The starting design is a 63-residue helical minibinder that has no well-defined position on its target, a TF-B3 domain-containing protein from Citrus. All structures and effects on binding described here are computed predictions, not measurements.

Target sequence: MPERFKNKIEEMGGSKVVRVIQKQLFWCDTTNQNNRLSIPFKQIENNFLEPEEKQWVVDREKPMENVKLIEPCLNKVTEVTLKKWKMSSTTLNLITTWHKEVLCNAANQLQIGSTVQLYAFRLAHNNNELCFALVNLDLVN

Starting binder sequence: NEEEEEIEKAIKFLFAALKFLYILYKAYKKNVSKSSKNYSRTLKAFQRMMSALEDMIEELFAQ

Structure prediction before any mutation:
């Protein structure tokens, strides 16, 4: 994780940082109609959900709304929705605001084939709130 | 191991193919009139091909 992201997370009071996934963006991650970043279950590197959250999102297939995400540019924190989809394979997905607020934000420099890392962390002062940070390894400063 | 290395090479190849197919898709959209007889059908064919490549990549990650 880049030092800039560690500093931003610390500024927010964040802790318990884990890497969820490293992936290259698909075309389907970039379309307005899909409006989602896919996180295939088989590619998840670390468990990032507490038992109650796993029951809500994974077992009951309910959305976890208003989850903070630090964008690749660091200058923006948006809110995304985390939801499970069960298609030909099972995925967790960042939806609702993904395309408009994250993908289309030119400062993030996201495109097909961009290598991204998704991190999860907790805000202990706010009831251990789940948050994300999205790193674009291909981002040019 | 050798099998994992071959899978990684296959994933790289499929991603290169996906990027190339996307370039062709964009070129089609830029150069072909939306009023063309098969415009919508051809766009859908491009989208299906890109989705199929992405499915193949995900299948290889499941190995």
């Amino acid at each position: 994780m880049p030092e800039r992201f560690k500093n931003k997370i610390e500024e927010m009071g964040g802790s318990k940082v884990v890497r969820v996934i490293q992936k290259q963006l698909f075309w389907c991650d970039t379309t307005n109609q899909n409006n989602r970043l896919s996180i295939p279950f088989k590619q998840i590197e670390n468990n990032f959900l507490e038992p109650e959250e796993k029951q809500w999102v994974v077992d009951r297939e309910k959305p976890m709304e208003n989850v903070k995400l630090i964008e690749p540019c660091l200058n923006k924190v948006t809110e995304v929705t985390l939801k499970k989809w069960k298609m030909s394979s099972t995925t967790l997905n960042l939806i609702t605001t993904w395309h408009k607020e994250v993908l289309c934000n030119a400062a993030n420099q996201l495109q097909i084939g961009s290598t991204v890392q998704l991190y999860a962390f907790r805000l202990a002062h706010n009831n251990n709130e789940l948050c994300f940070a999205l790193v674009n390894l291909d981002l040019v400063n | 191991n050798e099998e994992e290395e071959e899978i990684e090479k296959a994933i790289k190849f499929l991603f290169a193919a996906l990027k190339f197919l996307y370039i062709l898709y964009k070129a089609y959209k830029k150069n072909v009139s939306k009023s063309s007889k098969n415009y919508s059908r051809t766009l859908k064919a491009f989208q299906r091909m890109m989705s199929a490549l992405e499915d193949m990549i995900e299948e290889l990650f499941a190995q």

The first variant carries K19F, which replaces a lysine in the binder's first helix with an aromatic residue. K19 has no assignable contacts in the starting design. The modelled interaction gets weaker. The variant cannot be placed reliably either, so no structural explanation is available.

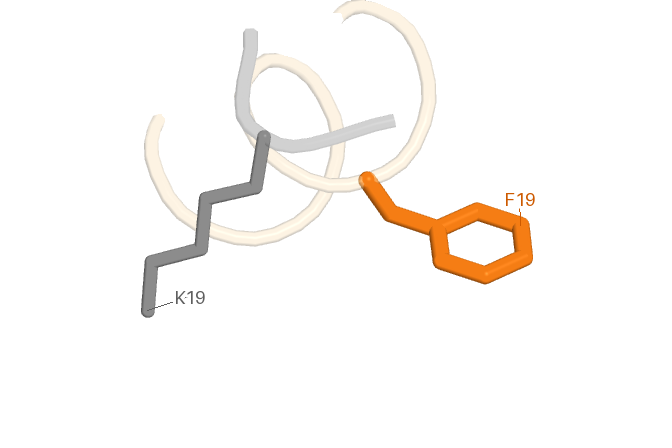
K19F, with the old binder laid onto the new pose, the old side chain gray and the new one orange; target residues, blue in close-ups, are too distant to be drawn here. Throughout, dashed lines are the polar contacts of just the one model drawn; some don't hold up in repeat predictions, and the text doesn't count them.

E54K reverses a charge in the second helix, where the partners of E54 are likewise undefined. The substitution is predicted to be deleterious. The binder's position remains uncertain, leaving the cause open, and the starting design is retained.

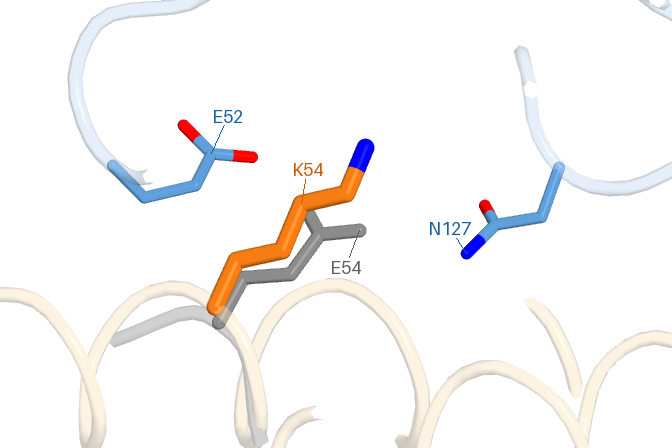
E54K, with the old binder laid onto the new pose, near target E52 and N127.

S51T adds a methyl group to a second-helix serine that has no established contacts. The modelled interface improves, and this variant becomes the best design so far. The binder now adopts a defined position, with T51 lightly touching target W27 and C28. Such slight contact is an incomplete explanation, although the branched side chain may help seat the helix against these residues.

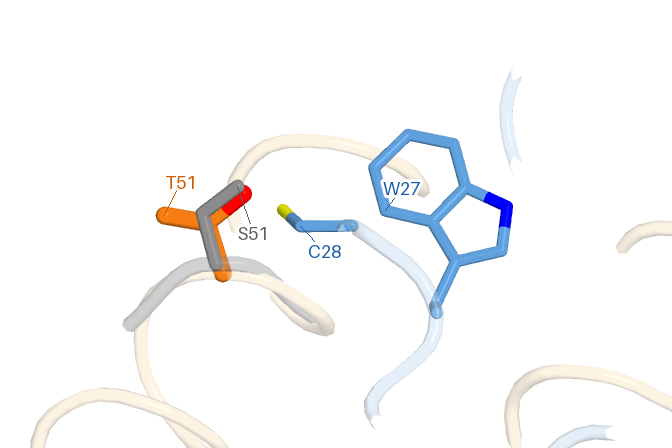
S51T beside target W27 and C28.

K19F is next made in the T51 design, where K19 grazes target I112 and G113. The modelled interaction gets much weaker, and the binder loses its defined position. A rigid ring may fit poorly where a flexible lysine can bend toward solvent.

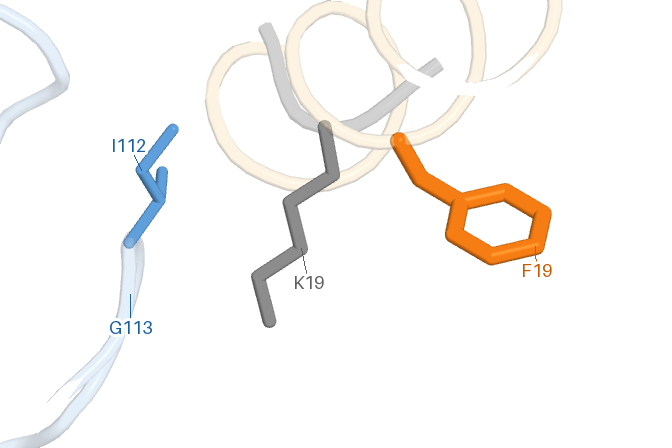
K19F, with the variant laid onto the earlier design's pose, beside target I112 and G113.

Near the binder's C-terminus, A62S adds a hydroxyl to an alanine in marginal contact with target K42. The change is predicted to be neutral and is not carried forward. S62 makes the same glancing contact, which suggests that this peripheral site does little to distinguish between the two small residues.

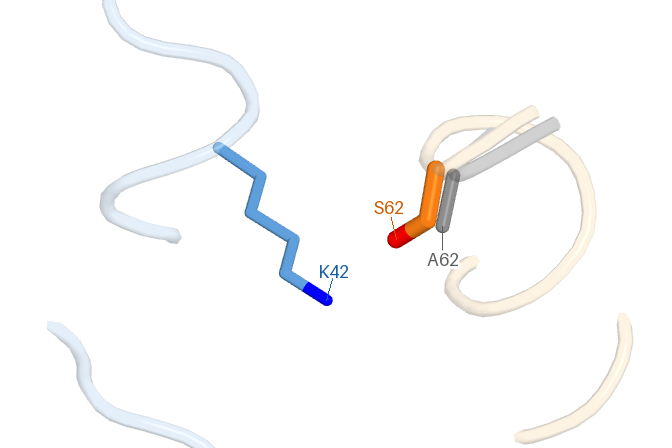
A62S beside target K42.

Q47W puts a large aromatic side chain in place of a second-helix glutamine that rests against target W27. The modelled interface deteriorates sharply, and no reliable arrangement of the complex remains. Although tryptophans can stack with each other, the space beside W27 may be too restricted for another indole ring.

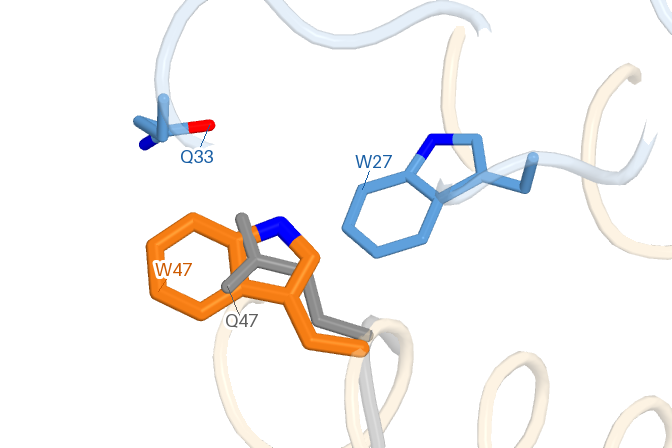
Q47W with target W27 and Q33.

T51A trims the threonine that brushes target W27 and C28 down to a methyl side chain. This is predicted to be strongly deleterious, and the binder's placement again becomes uncertain. Neither alanine nor the original serine supports a defined position, so threonine's branched shape probably matters more than a hydroxyl alone or alanine's tendency to form helices.

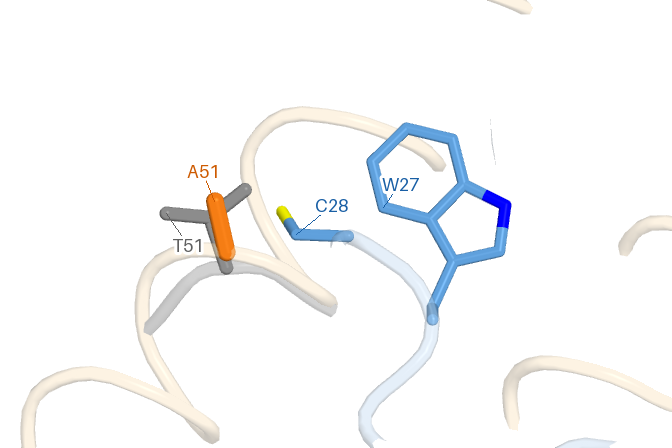
T51A beside target W27 and C28.

In the first helix, L18F enlarges a leucine that lies against target I112. The result is a much weaker modelled interaction, with no dependable binding geometry. Both side chains are hydrophobic, so the likely problem is shape: leucine can nestle against isoleucine where a larger, flat ring may not fit.

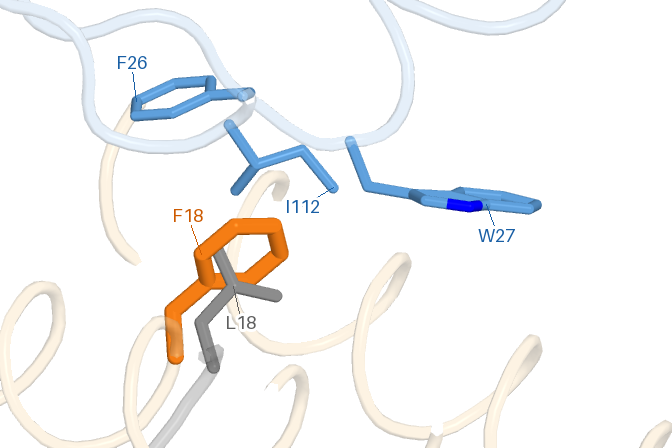
L18F with target F26, W27 and I112.

Y22W exchanges one aromatic residue for another at a first-helix position in contact with target W27 and I112. The modelled interface deteriorates markedly, and the binder no longer settles in a clear orientation. The broader indole may disturb the fit against these residues, though loss of the tyrosine hydroxyl could also contribute.

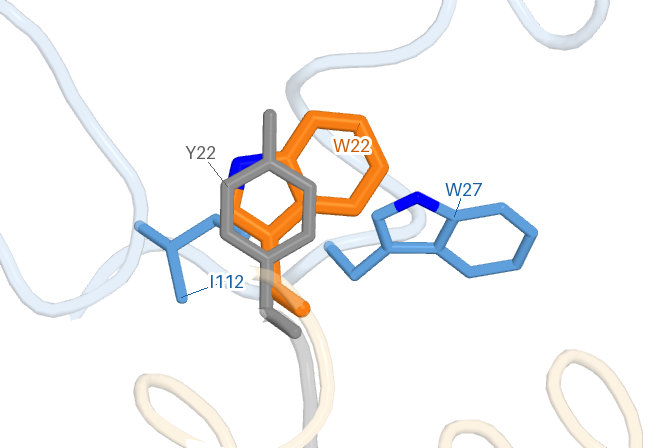
Y22W beside target W27 and I112.

F15T replaces a first-helix phenylalanine, which covers target Q24, F26 and G113, with a small polar residue. The modelled interaction is essentially unchanged, and F15 is kept. T15 only skims Q24, but contacts shift elsewhere. Binder L18 moves from target I112 to F26. Binder Y22 gives up its packing against W27, gaining a hydrogen bond to the W27 backbone and contact with G113, while binder E54 stops packing against C28. The new contacts may compensate for the lost ones, so the neutral result need not mean that F15 contributes nothing.

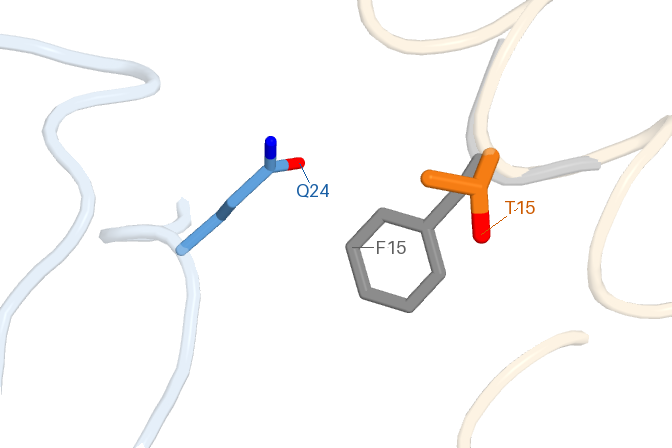
F15T, with the old binder laid onto the new pose, beside target Q24.

Q47E converts the glutamine resting against target W27 into a negatively charged residue of nearly the same shape. The substitution is predicted to be beneficial and joins S51T in the best design so far. E47 still lies against W27, so the contacts do not explain the gain. One possibility is that glutamate preserves the fit that tryptophan disrupts while adding a favorable charge.

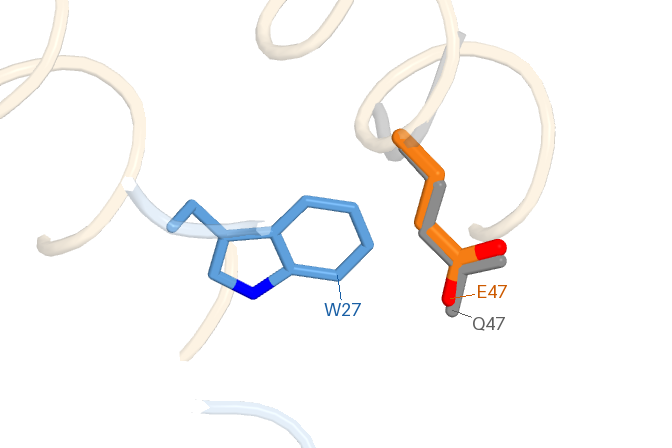
Q47E beside target W27.

E54S shortens a glutamate that now sits against target F26, W27 and C28 and forms hydrogen bonds to the backbone of W27 and C28. The modelled interaction becomes far weaker, and the binder cannot be positioned with confidence. W27 and C28 lie at the start of a target helix, where exposed backbone NH groups typically welcome a carboxylate. Serine probably lacks both the reach and the charge for this role.

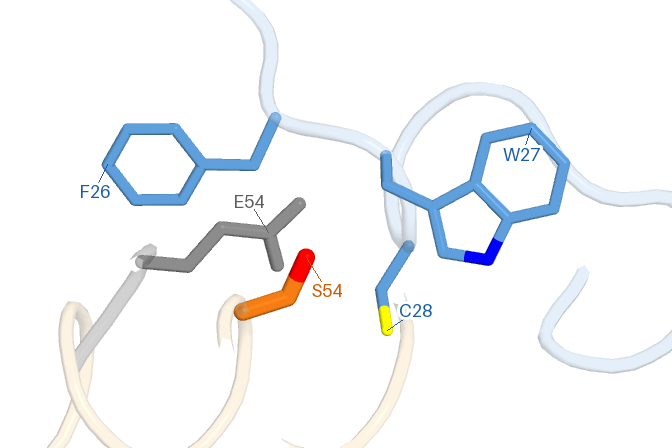
E54S with target F26, W27 and C28.

K19F is tested again in the design containing E47 and T51, where K19 packs against target I112. It is predicted to be highly deleterious, leaving the complex without a settled geometry. Phenylalanine fares worse than lysine in all three backgrounds, possibly because lysine combines a flexible aliphatic stem with a charged tip suited to solvent.

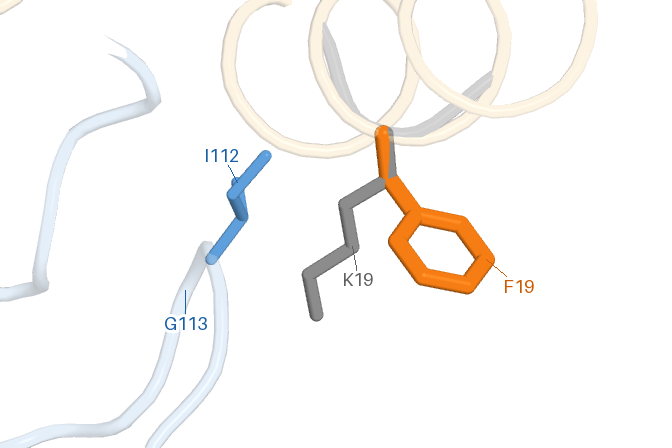
K19F, with the variant superposed on the earlier design's pose, near target I112 and G113.

M50F introduces a ring in place of a second-helix methionine that contacts target W27. The modelled interface deteriorates severely, and the binder's location becomes unclear. Methionine can mold itself to an indole surface, and the stiffer, wider phenylalanine presumably cannot reproduce that fit.

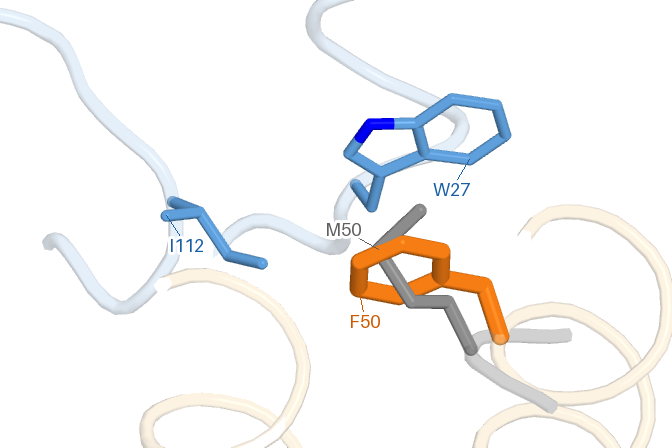
M50F with target W27 and I112.

E58V replaces a second-helix glutamate lying against target F26 with a short hydrophobic residue. The modelled interaction gets weaker, and E58 is retained. V58 keeps the F26 contact and adds target P40, and binder A62 now packs against target K42, but binder K19 loses its packing with I112. Closer contact at the end of the second helix may therefore come at the expense of the first.

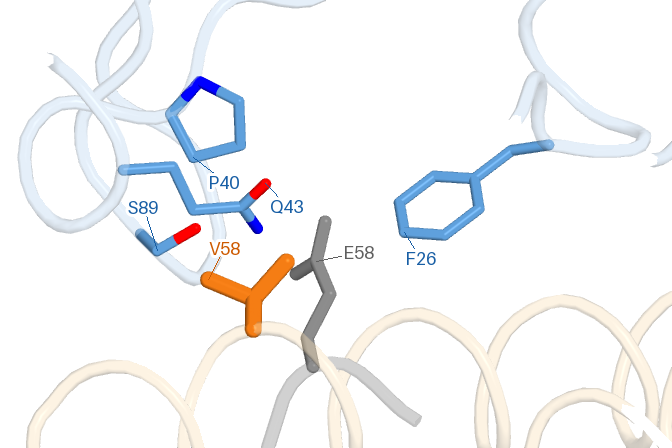
E58V with target F26, P40, Q43 and S89.

F61L reduces the size of a second-helix residue that only just reaches target Q43. The modelled interface improves, and the substitution is kept. L61 makes a similarly faint contact with Q43, so the contacts offer no clear reason for the gain.

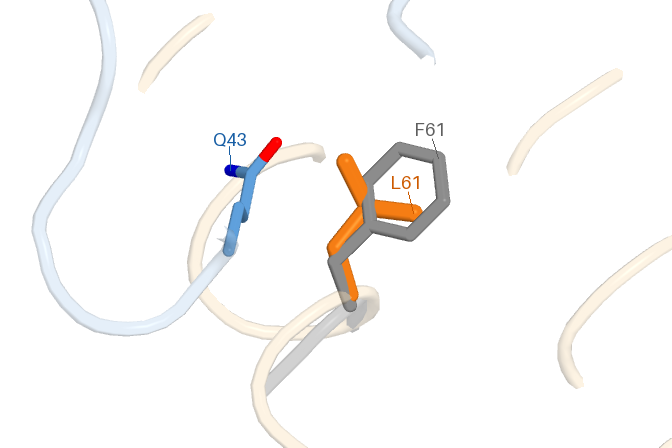
F61L beside target Q43.

The best design overall combines Q47E, S51T and F61L. Its interface is confidently predicted, and its modelled interaction is much stronger than that of the starting design.

Final binder sequence: NEEEEEIEKAIKFLFAALKFLYILYKAYKKNVSKSSKNYSRTLKAFERMMTALEDMIEELLAQ

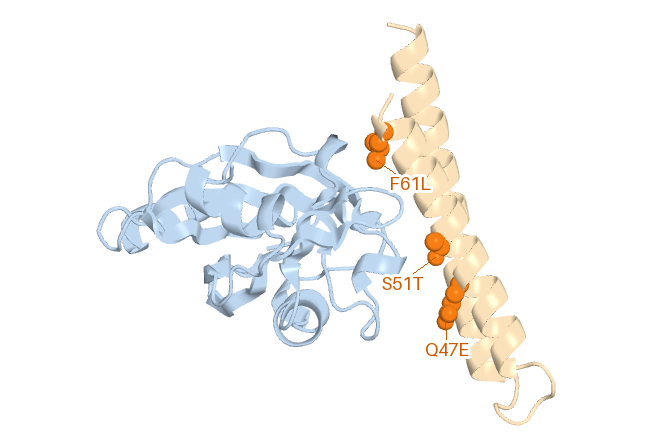
The whole final complex, with the target pale blue, the binder pale orange, and the side chains introduced by Q47E, S51T and F61L as orange spheres.

The predictions favor a binder whose two helices fit closely around the target's hydrophobic F26, W27 and I112. On the first helix, F15 covers Q24, F26 and G113, L18 and K19 supply aliphatic contact with I112, Y22 spans I112 and W27, and Y25 adds aromatic contact with W27. On the second, E47 and the flexible M50 lie against W27, while I57 and E58 meet F26. Binder E54 appears to be the polar anchor, with a carboxylate that reaches the backbone of W27 and C28. Threonine is preferred at binder position 51 and leucine over phenylalanine at 61, although neither makes much direct contact.

Threonine at binder position 15 and serine at 62 are tolerated without predicted benefit. The predictions disfavor introducing or enlarging aromatic rings at 18, 19, 22, 47 and 50, reducing T51 to alanine, replacing E54 with serine or lysine, and placing valine at 58. Despite its exposed aromatic residues, this target site is predicted to reward close fit and backbone hydrogen bonding more than added hydrophobic bulk.